The target was an SseB protein N-terminal domain-containing protein from bacteria.

Target sequence: MSNEANFDALVKETIANDGKSGDLTALDNLYGQVLALPTWHFIARGEFPDVRPYVASHPNYAEGKPMIRAFTDLDRLQRFVKENKLDDANGSHMVVSIPTESIIDYLEQFTSQGVHGIWFNSDTVSDGFFVPLTQLRTIKNRLLHIGWKQP

Starting binder sequence: MSYKLKMPIAKYMKNVVVDEYVFEDENGEPAFLVFISPAPGAKDPEAVERDLKREKRKMKRKYKGYPRVKVDILPLGKRFSLEELLELARELD

This is the structural model for those sequences.
Amino acid sequence: MSNEANFDALVKETIANDGKSGDLTALDNLYGQVLALPTWHFIARGEFPDVRPYVASHPNYAEGKPMIRAFTDLDRLQRFVKENKLDDANGSHMVVSIPTESIIDYLEQFTSQGVHGIWFNSDTVSDGFFVPLTQLRTIKNRLLHIGWKQP
Amino acid sequence: MSYKLKMPIAKYMKNVVVDEYVFEDENGEPAFLVFISPAPGAKDPEAVERDLKREKRKMKRKYKGYPRVKVDILPLGKRFSLEELLELARELD
């Protein structure tokens, strides 16, 4: 029933509330909706079984720090692959789609490898958002504590 | 056995998608589910059929020697939930 959260609208709401009075409602809704997704999608790089999520830096965002590129849906991921020429010579690409129940355990392994955070939906830079890698569990625990529920 | 999904990888190719799922049981031992299906938008049915068979053979060879492996061809659009995948992995016990 909640299969098409409008992440662009959630991001705009978060930006509109940035710096206002410590009200976390917009941010809690954004993170709650992303944690309510059935899976998170990553571009897979390397050769099986030694595949890793695609990590890239953008000089104008996140202080140029390396960010895992994640996507709330496959269409966004595939657009990003095409636009950034991440497919191979045969037009093939690989995707890792991690069930959200497993996502924190999956991502914690990258904390020690110089990855700063997660950049969702960077297929559209203005509509994308960051999730701090080291704070995922804290964010999840906060949402449970406040009783956050999908609208 | 109690399984945890460790590595769900999909390779999107011209005519097919190859989905590989790696599970680990409570003892750290692996189980593998591999599904090959037609790619959305593929236009040539003979090429799709050829590529499905080729990738199935390749995946059977890749996982030769492992006791808990399933390699199947699926119809276009067939998807499994995490619960269904865990159930399929348990069927390999």

Nothing was measured experimentally, and all structures and binding effects are computational predictions.

The first candidate carried M13->N/E20->Y. In the starting binder, loop residue M13 only grazed target S92, and E20, on the second strand, had no stable target contact. The complex was predicted to form about as readily as before. N13 hydrogen-bonded to S92 and Y20 lay against target F48, but packing on target I98 and P99 was lost, perhaps cancelling these gains. The starting design remained the current lead.

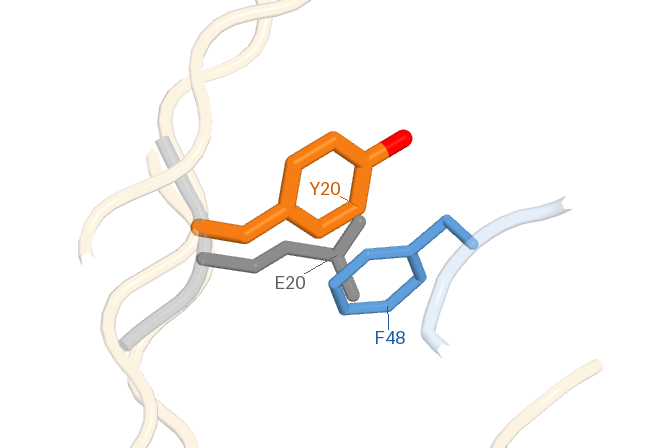
Binder substitution E20->Y beside target F48, with the old side chain gray, the new one orange and target residues blue. Only one of the repeated predictions is pictured each time, with dashes for its possible hydrogen bonds; the text counts only contacts that most of the models share.

In A10->P/E20->L, the binder's E20 was replaced along with A10, a first-strand residue whose backbone hydrogen-bonded to target V95. Predicted binding was severely compromised, and no reliable pose emerged. Proline lacks an amide hydrogen and fits poorly within a sheet, so it may have disrupted the pairing of binder and target strands, although its effect was not isolated.

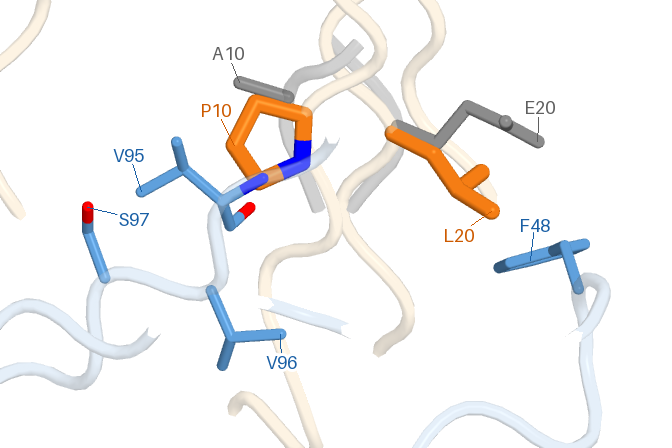
A10->P/E20->L near target F48, V95, V96 and S97, with the variant laid onto the earlier design's pose.

The candidate F32->L/L82->K altered the binder's third strand, where F32 had no lasting target contact, and its second helix, where L82 rested on target P99. Modelled engagement of the target intensified greatly, and this became the current lead. L32 packed against target F48, and K82 formed a salt bridge with target E101. Binder M7 also reached target I98 and Y106, and binder K62 paired with target E47, though some packing by binder L5, P8 and I9 disappeared. Better nonpolar fit and charge complementarity could both have contributed.

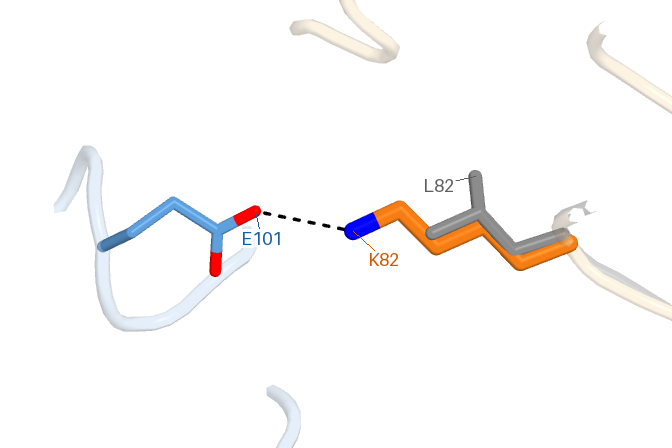
L82->K beside target E101, with the old binder laid onto the new pose.

L32->H/K43->E replaced the binder leucine lying against target F48 and a loop lysine with no steady contact. The complex was expected to form far less readily. Neither new residue held onto the target, and the binder lost its K62 salt bridge and the M7 contacts with target I98 and Y106. A polar imidazole was plausibly a poor partner for F48, though the distant charge reversal could also have mattered.

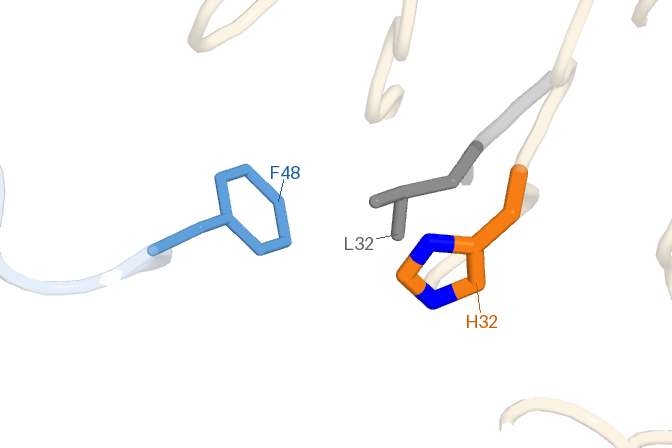
L32->H beside target F48.

Y12->F/L32->E changed binder L32 together with Y12, which made a backbone hydrogen bond to target H93 and packed on H93 and V95. Binding was predicted to be badly compromised. F12 preserved the tyrosine's contacts and E32 still touched target F48, but the same M7 and K62 interactions vanished. Placing a carboxylate against a nonpolar ring, close to the target's acidic E47, may have been costly.

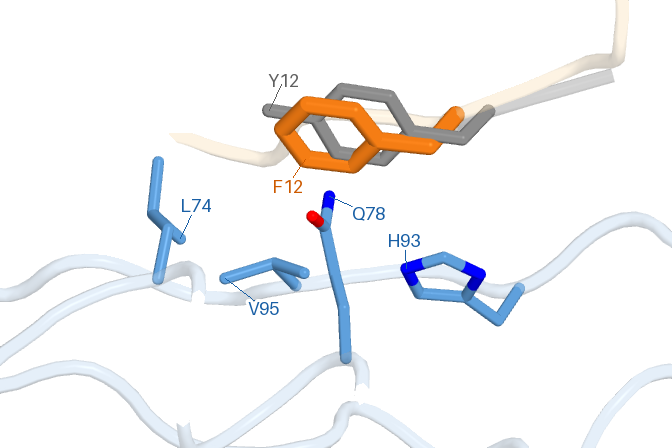
Y12->F among target L74, Q78, H93 and V95.

L5->R/L32->F replaced binder L5, which brushed target P99, and returned the F48-contacting L32 to its original identity. Computed engagement waned sharply. R5 found no stable partner. F32 did pack on target F48, but binder Y66 no longer did, and both the K62 salt bridge and the backbone bond from binder P8 to target S97 were lost. The larger ring may have crowded the site, although the arginine could equally have been responsible.

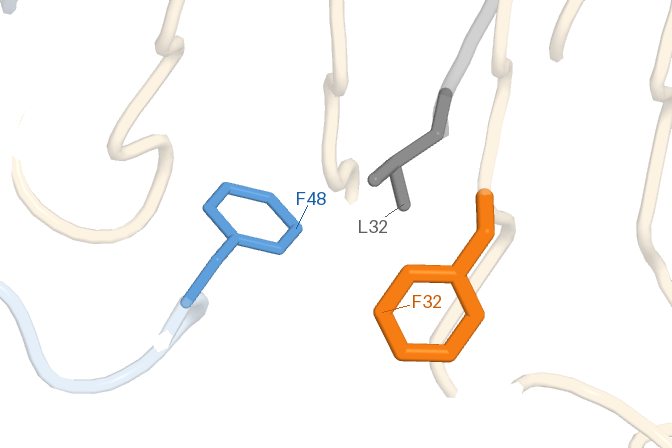
L32->F beside target F48.

L5->F/I9->E altered two residues of the binder's first strand, L5 at the fringe of target P99 and I9 against target V51. The complex was predicted to form much less readily, and the binder could not be placed with confidence. Burying a charge on this hydrophobic surface was a likely penalty, but the role of F5 was unresolved.

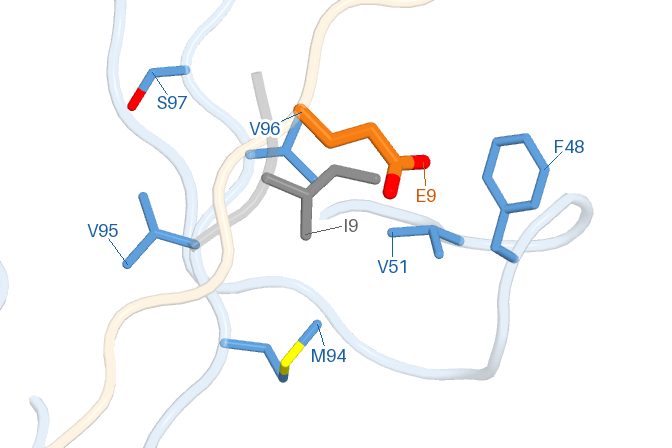
I9->E near target F48, V51 and M94 to S97.

E20->L/L32->A concerned the binder residues around target F48, which E20 now skimmed and L32 packed against. Modelled binding was compromised. L20 covered target F48 and P49, whereas A32 made no steady contact, and binder M7 withdrew from target V51, V96 and I98. Alanine was probably too short to fill the space, and the added packing nearby did not appear to compensate.

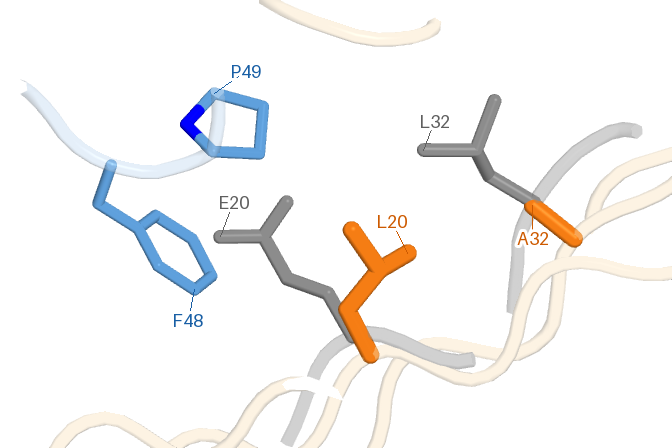
E20->L/L32->A beside target F48 and P49.

In A10->I/Y63->F, the affected binder residues were A10, backbone-paired with target V95, and Y63, which lay on target F48 from the first helix. Predicted engagement waned markedly. Both interactions survived, but binder M7 lost target V96 and I98. A bulky residue at position 10 may have shifted the paired strand, though a role for the missing tyrosine hydroxyl could not be excluded.

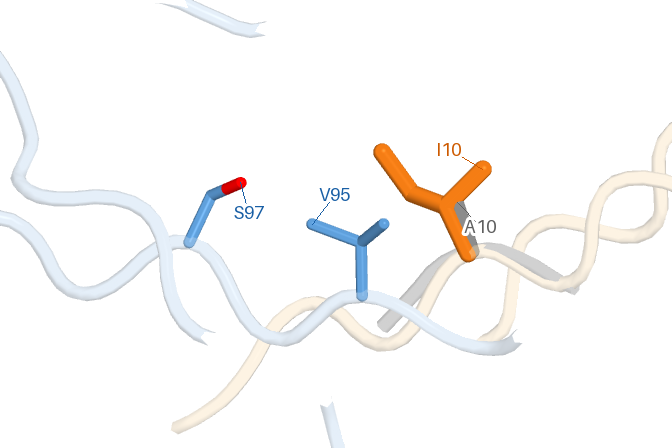
A10->I near target V95 and S97.

I9->S/Y12->E replaced the binder side chains that covered target V51 and target H93 and V95, respectively. The complex was expected to form far less readily, and no dependable pose was found. Both substitutions exchanged a large packing surface for a smaller, more polar group, which presumably left the strand poorly anchored.

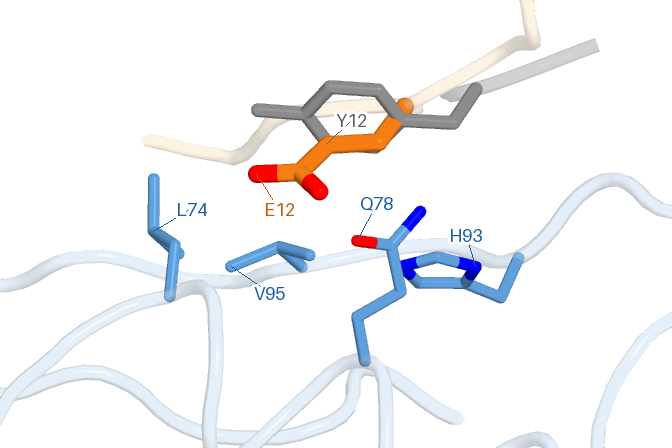
Y12->E near target L74, Q78, H93 and V95.

M7->F/Y12->F changed binder M7, which nestled among target V51, V96, I98 and Y106, and Y12, which lay on target H93 and V95. Computed binding was heavily compromised. F12 kept its contacts and added target L74, but F7 retained only V96 and I98, and binder Y63 left target F48. A rigid ring may have fitted the pocket less well than flexible methionine, although removal of the Y12 hydroxyl remained another possible cause.

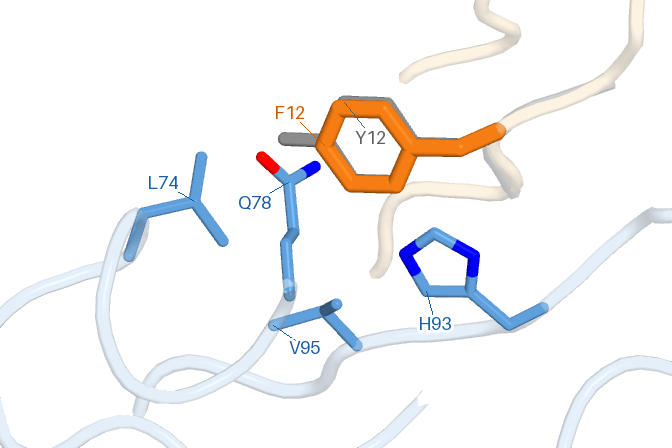
Y12->F among target L74, Q78, H93 and V95.

A10->L/Y12->E involved the binder residues whose backbones paired with target V95 and H93. Modelled engagement waned steeply, leaving no trustworthy pose. Added bulk at position 10 and loss of the aromatic ring at position 12 were both credible causes, each resembling an earlier unfavorable candidate.

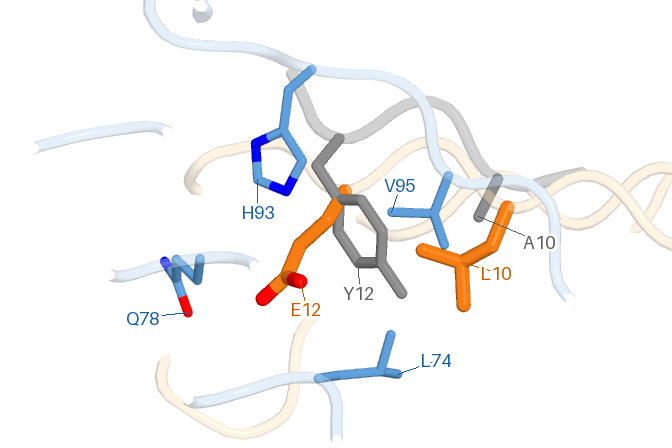
A10->L/Y12->E near target L74, Q78, H93 and V95.

M13->E/V22->W replaced binder M13, in light contact with target S92, and V22, which met target F48 from the second strand. The complex was predicted to form less readily. E13 remained peripheral. W22 packed on F48, as did binder M7, but binder L32, Y63 and Y66 all lost contact with it. The large indole seemed to displace the residues that had surrounded the target's ring.

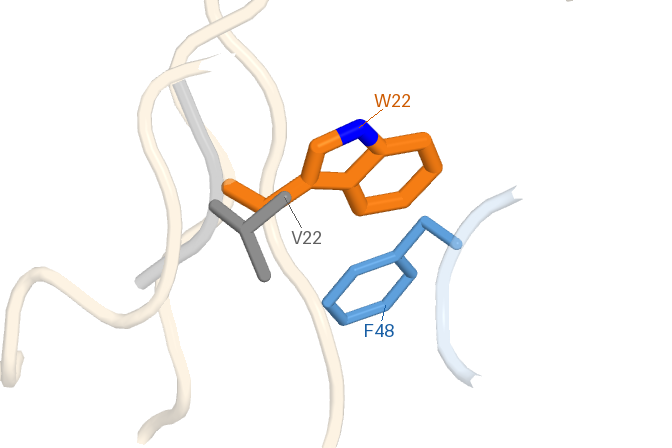
V22->W beside target F48.

I9->Q/Y12->F again changed the binder's isoleucine on target V51 and its tyrosine on target H93 and V95. Expected binding was severely compromised, with no well-defined pose. Because other F12 candidates had kept a pose, the polar glutamine was the likelier source of disruption, consistent with glutamate and serine at position 9.

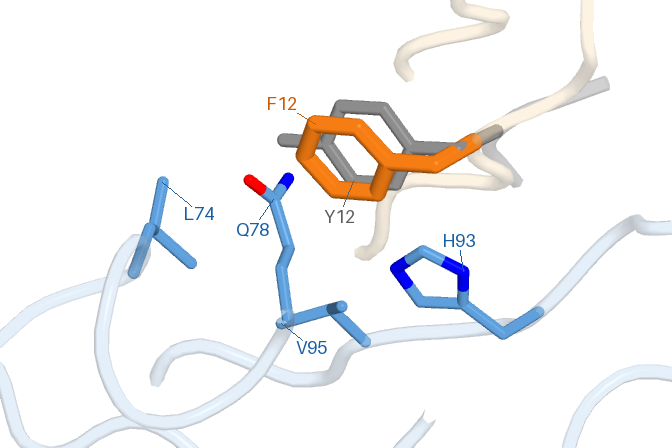
Y12->F near target L74, Q78, H93 and V95.

I9->G/V22->I removed the binder side chain resting on target V51 and enlarged one resting on target F48. Predicted engagement waned. G9 only skimmed target F48, V95 and V96, I22 packed on target P49 instead, and binder L32 and Y63 lost F48. That a pose survived suggested that an empty space at position 9 was less disruptive than a polar side chain, though the accompanying substitutions differed.

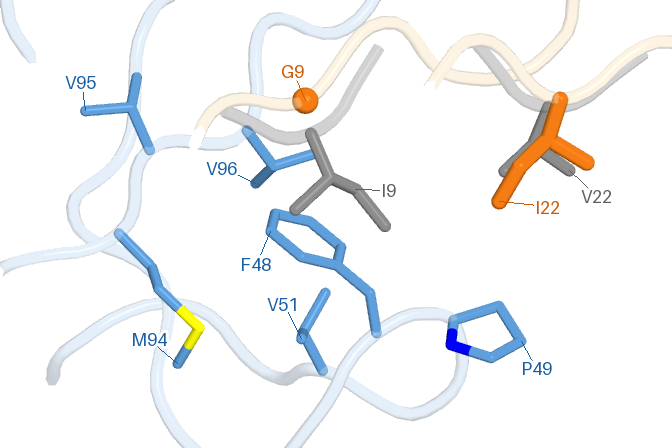
I9->G/V22->I near target F48, P49, V51 and M94 to V96.

P8->L/A10->G altered binder P8, which was backbone-bonded to target S97 and packed on P99, and A10, backbone-bonded to target V95. The complex was predicted to form more readily, and this candidate became the current lead. Both backbone bonds persisted. L8 did not pack on P99, but binder L5 did, and binder I9 gained target F48. Release of proline's constraint or removal of the alanine methyl may have let the strand settle more favorably; the two were not separated.

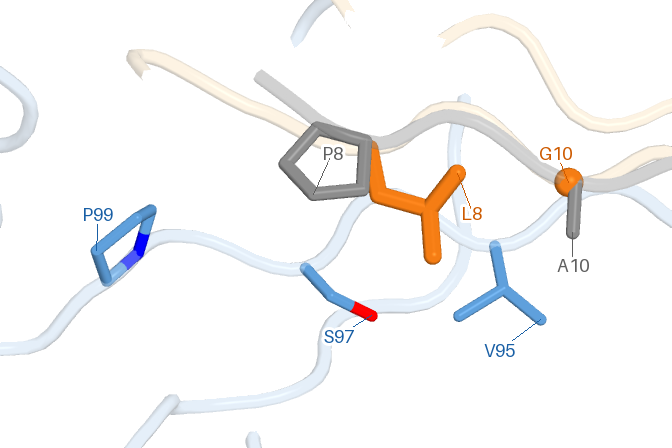
P8->L/A10->G near target V95, S97 and P99.

M7->L/L8->N replaced binder M7, now against target V96, I98 and Y106, and L8, paired through its backbone with target S97. Modelled binding was essentially untouched, and the current lead was retained. L7 kept V96 and I98 but not Y106, while N8 maintained the backbone bond. Leucine apparently served as an adequate aliphatic replacement, and position 8 seemed to contribute mainly through its main chain.

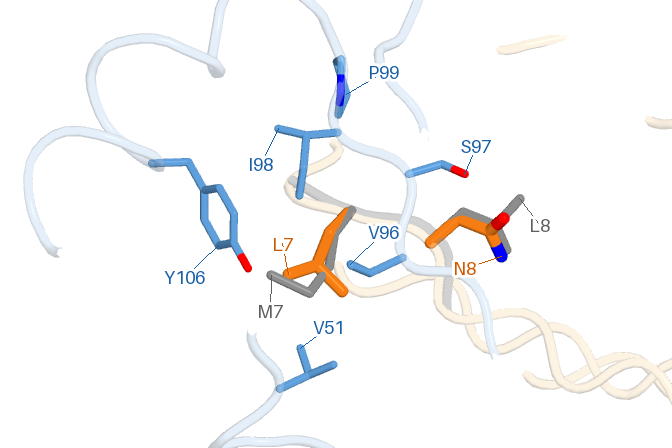
M7->L/L8->N near target V51, V96 to P99 and Y106.

The best design overall therefore carried P8->L/A10->G/F32->L/L82->K. It was predicted to bind far better than the starting design, with a confidently modelled interface.

Final binder sequence: MSYKLKMLIGKYMKNVVVDEYVFEDENGEPALLVFISPAPGAKDPEAVERDLKREKRKMKRKYKGYPRVKVDILPLGKRFSKEELLELARELD

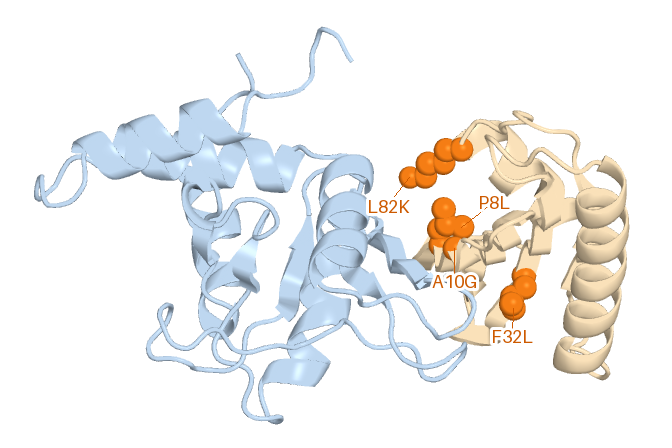
The final complex, with the target pale blue, the binder pale orange and side chains that differ from the start shown as orange spheres.

The predictions favored a binder strand paired with the target's own, through backbone hydrogen bonds from binder positions 8, 10 and 12 to target S97, V95 and H93. Along it, they favored methionine or leucine at 7 against target V96 and I98, isoleucine at 9 against V51 and F48, glycine or alanine at 10, and tyrosine at 12 over H93 and V95. Binder L5 and K11 added packing on target P99 and M94, while position 8 accepted leucine or asparagine. Around target F48, the preferred arrangement was a moderately sized hydrophobic group of binder V22 and L32, backed by Y63. Binder K62 and K82 complemented the target's acidic E47 and E101.

Because substitutions were always made in pairs, individual preferences remained inferences. With that reservation, the predictions argued against polar residues or glycine at binder position 9, proline or bulky residues at 10, an aromatic ring at 7, and glutamate or even phenylalanine at 12. They also disfavored enlarging V22 or replacing L32 with a polar, much smaller or aromatic side chain, since a new contact with target F48 was of little predicted value when existing ones were lost.